Side-chain swaps in a minibinder modelled against a Gilvibacter protein

The target was a phosphotyrosine protein phosphatase I domain-containing protein from Gilvibacter, possibly represented here by a single domain.

Target sequence: MIGALKQRSVLKQLRKAIGQQKRELPTGQLQSVLLLSQNGLTVNAQAVASLAKKLQLPVADIWFREFTTGIKPEELGPEQWCKKHFGWQGKLLTDDAAAFQAKDFDLIVAYYWSENPLLDNLIASKPNAFRVGTAGGNEALYDLIIDTPKGDWAAFENELIKYLTILKLCP

Starting binder sequence: QKKKTYSFKFKFSGDGEAILSVKIKEVDGGKETVKSVRLKNEYYAKILIEFLEEKKKEAEEEKQ

All structures and effects on binding described here were predicted by computation, not measured.

The first design made two swaps in the starting binder, Val22 to Ile and Val37 to Trp. Val22, on the second strand, had only grazed target Tyr163, while Val37, on the third, had packed against target Leu144, Ile146 and Tyr163. Predicted affinity fell, and no reliable binding arrangement emerged. Tryptophan may have been too bulky for this site, although the swaps were not separated. The starting binder remained the parent, meaning the best design so far.

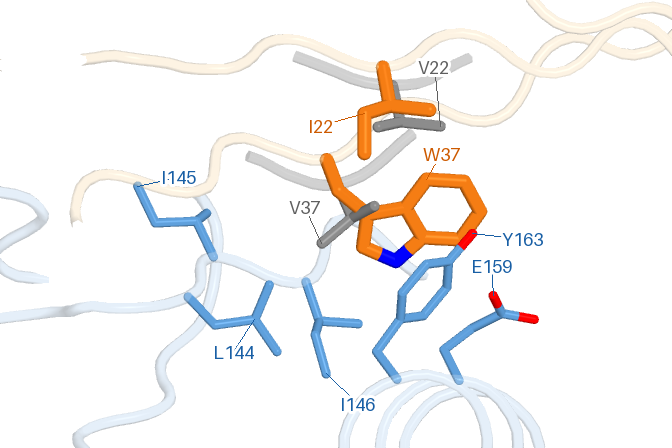
Val37 to Trp and Val22 to Ile near target Leu144, Ile146 and Tyr163, with old side chains gray, new ones orange and target residues blue. Dashes in these pictures mark polar contacts in a single prediction; some don't hold up in repeat predictions, and the text doesn't count them.

The second design changed Tyr44 to Lys in the binder's helix. The tyrosine had lain against target Leu25, Phe130, Leu167 and Leu169 and hydrogen-bonded to the backbone of Pro26. The swap was predicted to destabilize the complex and was dropped. The binder could not be placed with confidence, perhaps because this parent depended on the ring's broad nonpolar contact.

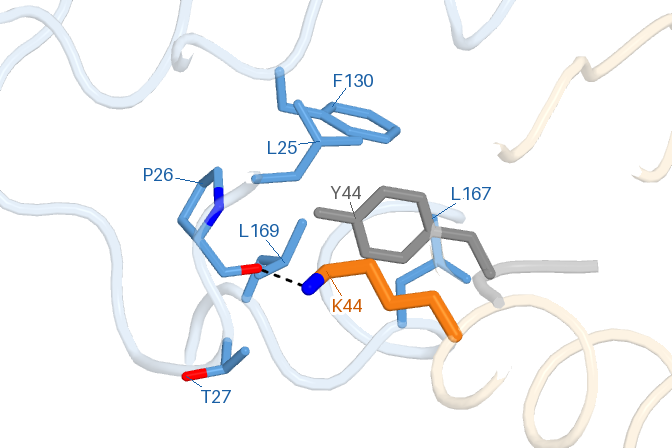
Tyr44 to Lys among target Leu25, Pro26, Phe130, Leu167 and Leu169.

Val37 to Ala shortened the binder side chain resting on target Leu144, Ile146 and Tyr163. Predicted affinity rose, and this design became the parent. Ala37 touched only Tyr163, but binder Ile24 gained a contact with target Lys162. A smaller residue may have let the binder's sheet settle closer, which would also fit the result with tryptophan.

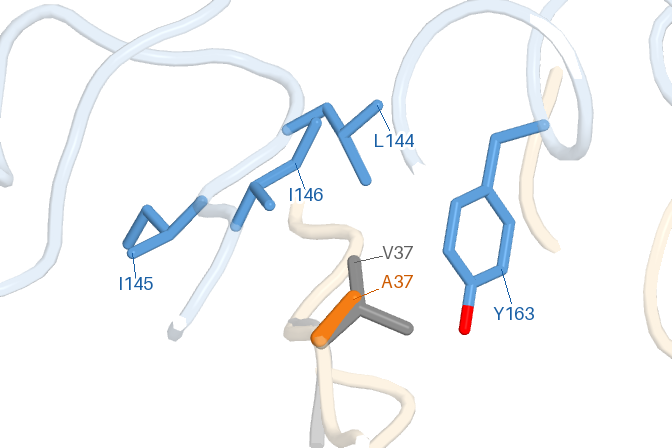
Val37 to Ala beside target Leu144, Ile146 and Tyr163.

Next came Arg38 to Tyr, on the third strand. The arginine had formed a salt bridge with target Glu139, and had met Ile145 through both packing and a backbone hydrogen bond. This swap was expected to reduce affinity and was not kept. Tyr38 preserved the Ile145 contacts, but the salt bridge disappeared, as did the contacts of binder Ile24 and Ser36 with target Lys162 and Asp147, respectively. Loss of the positive charge was a likely cause.

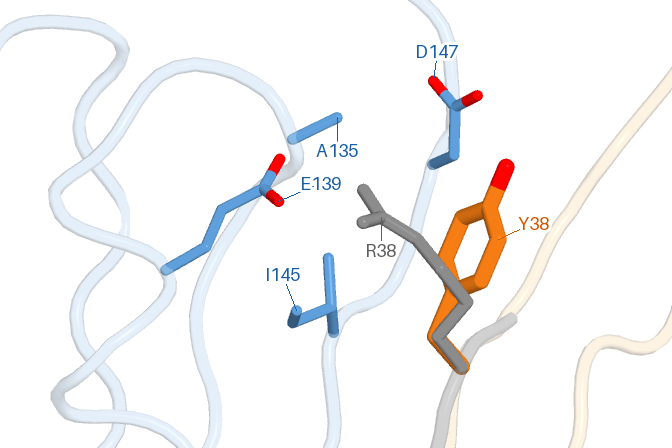
Arg38 to Tyr near target Glu139 and Ile145.

Tyr43 to Phe removed a hydroxyl from a binder helix residue that leaned on target Thr27. Predicted affinity decreased, so the parent stood. Phe43 still packed against Thr27, and the contacts offered no explanation.

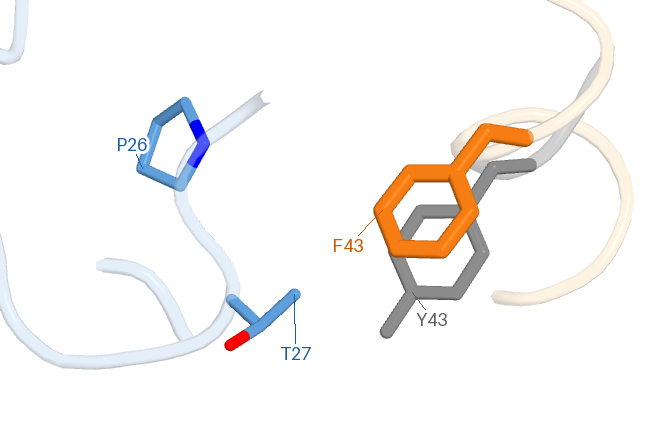
Tyr43 to Phe beside target Pro26 and Thr27.

The sixth design combined Val22 to Leu with Lys35 to Leu. Val22 had brushed target Tyr163, and Lys35, on the third strand, had packed and formed a salt bridge with target Glu159. The pair was predicted to destabilize the complex and was discarded. Leu22 made no lasting contact, Leu35 only skimmed target Glu159, Lys162 and Tyr163, and the Ile24 and Ser36 contacts with Lys162 and Asp147 were again lost. Leucine probably suited the acidic Glu159 poorly, though either swap could have been responsible.

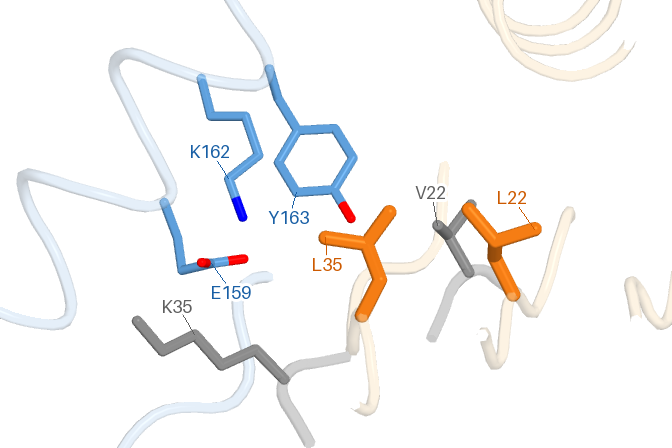
Lys35 to Leu and Val22 to Leu near target Glu159, Lys162 and Tyr163.

Lys35 to Ala and Arg38 to Ser together replaced the binder's salt-bridge partners for target Glu159 and Glu139. Predicted affinity fell, and neither swap was retained. Ala35 still touched Glu159 and Ser38 kept the Ile145 contacts, but both bridges were gone. Removing two positive charges from an acidic surface plausibly accounted for the result.

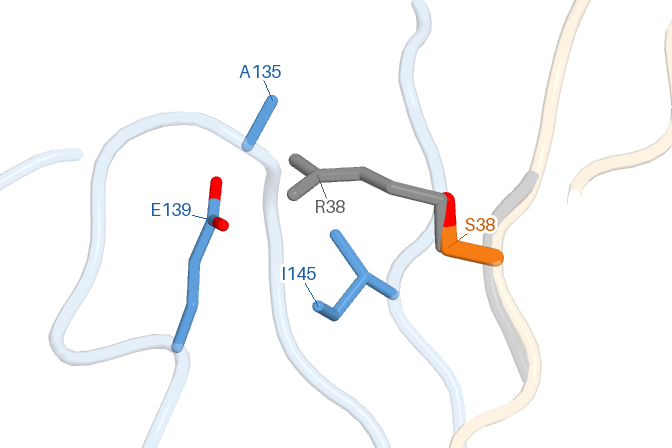
Arg38 to Ser near target Ala135, Glu139 and Ile145.

Lys35 to Arg placed a different basic residue opposite target Glu159, the lysine's packing and salt-bridge partner. Predicted affinity increased sharply, making this the new parent. Arg35 packed against Glu159 without a salt bridge, and a hydrogen bond from binder Ser36 to target Asp147 was lost, although their backbones stayed paired. The contacts did not explain the gain; the broad, charged guanidinium group may simply have fitted this acidic region better.

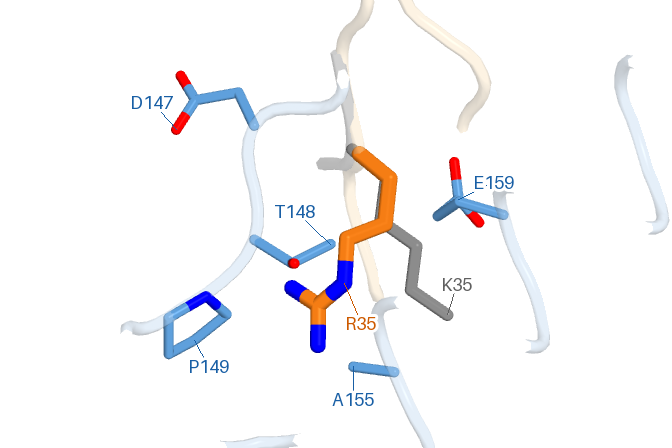
Lys35 to Arg near target Asp147, Pro149, Ala155 and Glu159.

The ninth design joined Ser36 to Asp with Tyr43 to Arg. Ser36, on the third strand, had shared a backbone hydrogen bond with target Asp147, and Tyr43 had rested on target Thr27. Together the swaps were expected to reduce affinity greatly, and they were set aside. Arg43 kept the Thr27 contact and added a hydrogen bond to the backbone of target Pro26. Asp36 kept its backbone bond but brought a negative charge close to Asp147, suggesting repulsion.

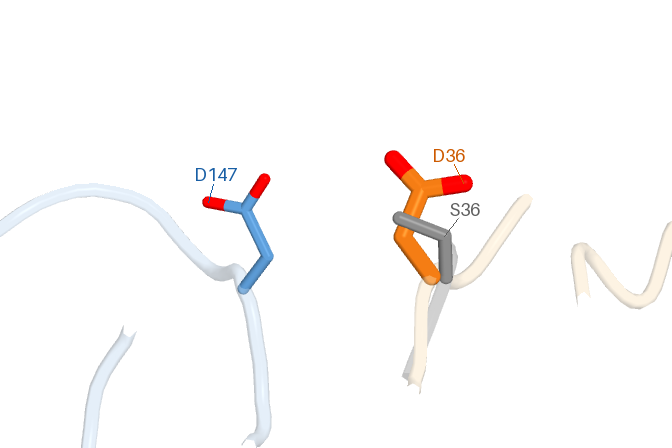
Ser36 to Asp beside target Asp147.

Ser36 to Asp was then made alone, at the same backbone pairing with target Asp147. Predicted affinity fell steeply, and the parent was unchanged. No dependable model of the complex resulted. The aspartate was thus enough to harm this parent, possibly through the meeting of like charges.

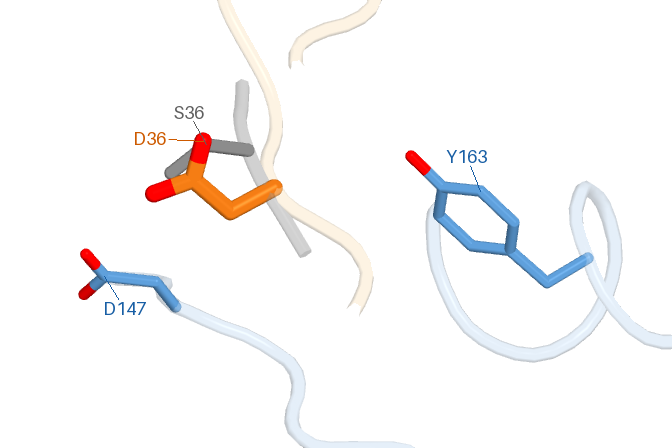
Ser36 to Asp near target Asp147 and Tyr163, with the variant overlaid on the earlier design's pose.

The next design carried Arg38 to Lys, Tyr43 to Arg and the helix swap Phe51 to Trp. The old residues had engaged target Glu139 and Ile145, Thr27, and Ile166, respectively. The combination was predicted to stabilize the complex and became the parent. Lys38 preserved the salt bridge and the Ile145 contacts, Arg43 traded Thr27 for a hydrogen bond to the backbone of target Leu25, and Trp51 stayed against Ile166. Binder Lys40 also gained a bond to the backbone of target Ala140. The added hydrogen bonds or the larger ring may have helped, but no single swap could be credited.

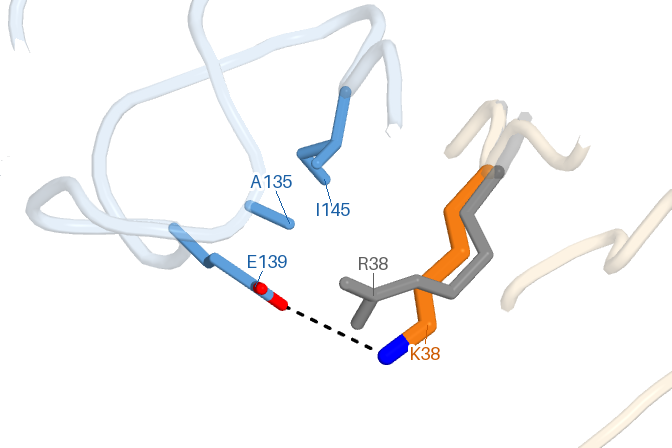
Arg38 to Lys near target Glu139 and Ile145.

Ser36 to Asp was applied to this parent, in which the serine also paired with the backbone of target Asp147. A large decrease in predicted affinity followed, and the serine stayed. Asp36 held the backbone bond but sat near the like charge, while binder Lys40 lost its bonds to target Ala140 and Tyr142. Repulsion may have shifted the strand.

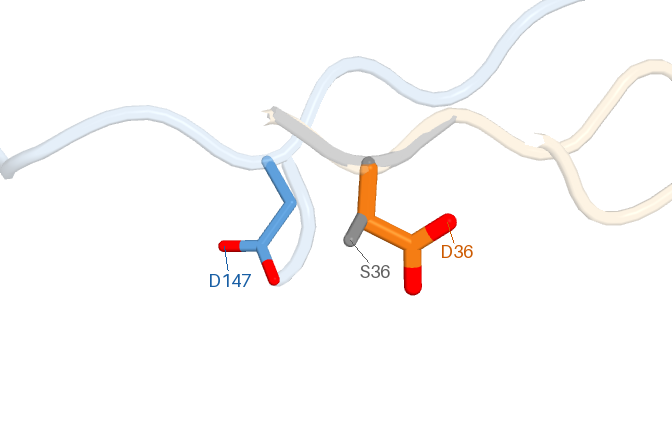
Ser36 to Asp opposite target Asp147.

Leu39 to Lys altered a third-strand binder residue nestled against target Phe130, Leu144 and Leu167. The swap was predicted to destabilize the complex severely and was rejected. No convincing bound arrangement was found, probably because burying a charge among these nonpolar side chains was costly.

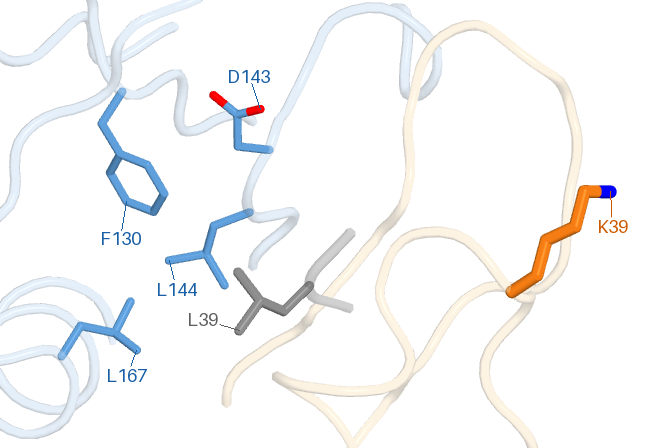
Leu39 to Lys near target Phe130, Leu144 and Leu167, with the variant overlaid on the earlier design's pose.

Lys40 to Pro changed the binder loop following the third strand. The lysine had hydrogen-bonded to the backbones of target Glu139, Ala140 and Tyr142, and its own backbone had paired with Asp143. Predicted affinity dropped markedly, and the lysine was kept. The binder's placement became uncertain. Proline has neither a side-chain amine nor a backbone NH, so it probably could not sustain this network.

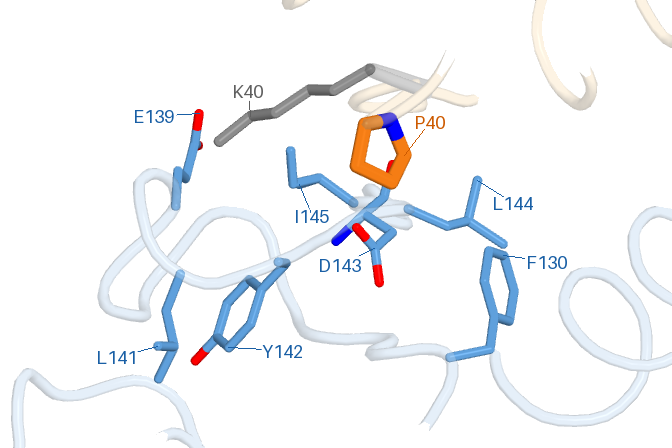
Lys40 to Pro near target Glu139, Tyr142 and Asp143, with the variant overlaid on the earlier design's pose.

Another design paired Ser36 to Asp with Tyr44 to Lys. Ser36 had bonded to the backbone of target Asp147, while Tyr44 had contacted target Leu25, Pro26, Phe130, Leu167 and Leu169. This pair was expected to enhance affinity and was carried forward as the parent. Asp36 kept its backbone bond and now packed against Asp147 despite the like charge. Lys44 retained the Pro26 bond and the packing on Phe130 and Leu167, and binder Lys40 gained contact with target Ile145. Each swap had been unfavorable alone, Tyr44 to Lys in an earlier parent, and the contacts did not explain the reversal. Any cost of the adjacent aspartates or the missing ring apparently depended on the rest of the binder.

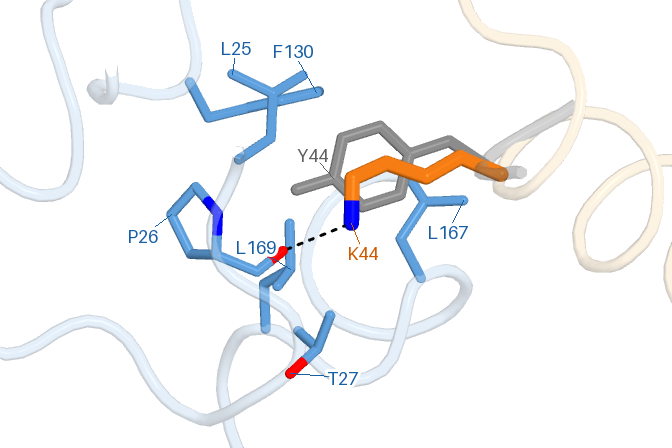
Tyr44 to Lys among target Leu25, Pro26, Phe130, Leu167 and Leu169.

The sixteenth design introduced Asp15 to Glu in a binder loop, with Leu52 to Val and Lys56 to Gln in the helix. None of the old residues had touched the target consistently. Predicted affinity nevertheless fell sharply, and the parent was retained. The complex could not be modelled reliably. Contacts did not account for this, although valine's low helix propensity may have disturbed the binder's fold.

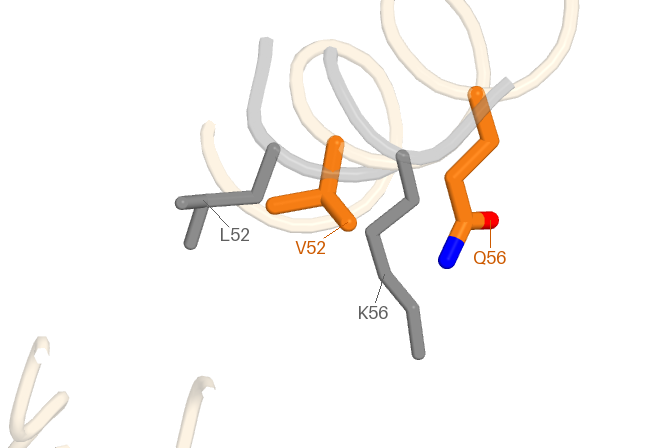
Lys56 to Gln and Leu52 to Val, with the variant overlaid on the earlier design's pose and no target residue close enough to draw.

The best design overall was therefore the fifteenth, carrying Lys35 to Arg, Ser36 to Asp, Val37 to Ala, Arg38 to Lys, Tyr43 to Arg, Tyr44 to Lys and Phe51 to Trp. Its interface was modelled with confidence, and its predicted affinity was far above that of the starting binder.

Final binder sequence: QKKKTYSFKFKFSGDGEAILSVKIKEVDGGKETVRDAKLKNERKAKILIEWLEEKKKEAEEEKQ

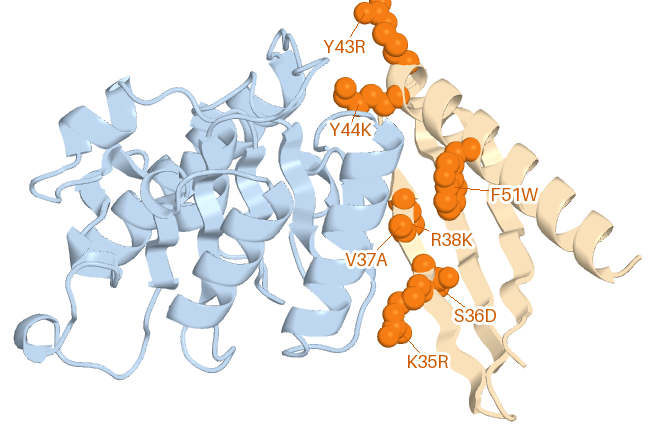
The whole final complex, with the target pale blue, the binder pale orange and side chains that differ from the start as orange spheres.

The predictions favored a binder whose third strand and adjoining loop paired with the target backbone at Asp143, Ile145 and Asp147. Along this stretch they favored arginine at binder position 35 facing target Glu159, a small residue at 37 against Tyr163, a positive charge at 38 for Glu139, leucine at 39 in the nonpolar patch, and lysine at 40 bonding to the target's backbone. In the binder's helix, nonpolar Ile47, Leu48 and an aromatic residue at 51 covered target Tyr163, Ile166 and Leu167, though positions 47 and 48 were never varied.

The predictions argued against lysine at binder position 39, proline at 40, phenylalanine at 43, uncharged residues at 35 or 38, and probably bulk at 37. Aspartate at 36 and lysine at 44 were favored only when introduced together, and even residues away from the interface could not be assumed free to change.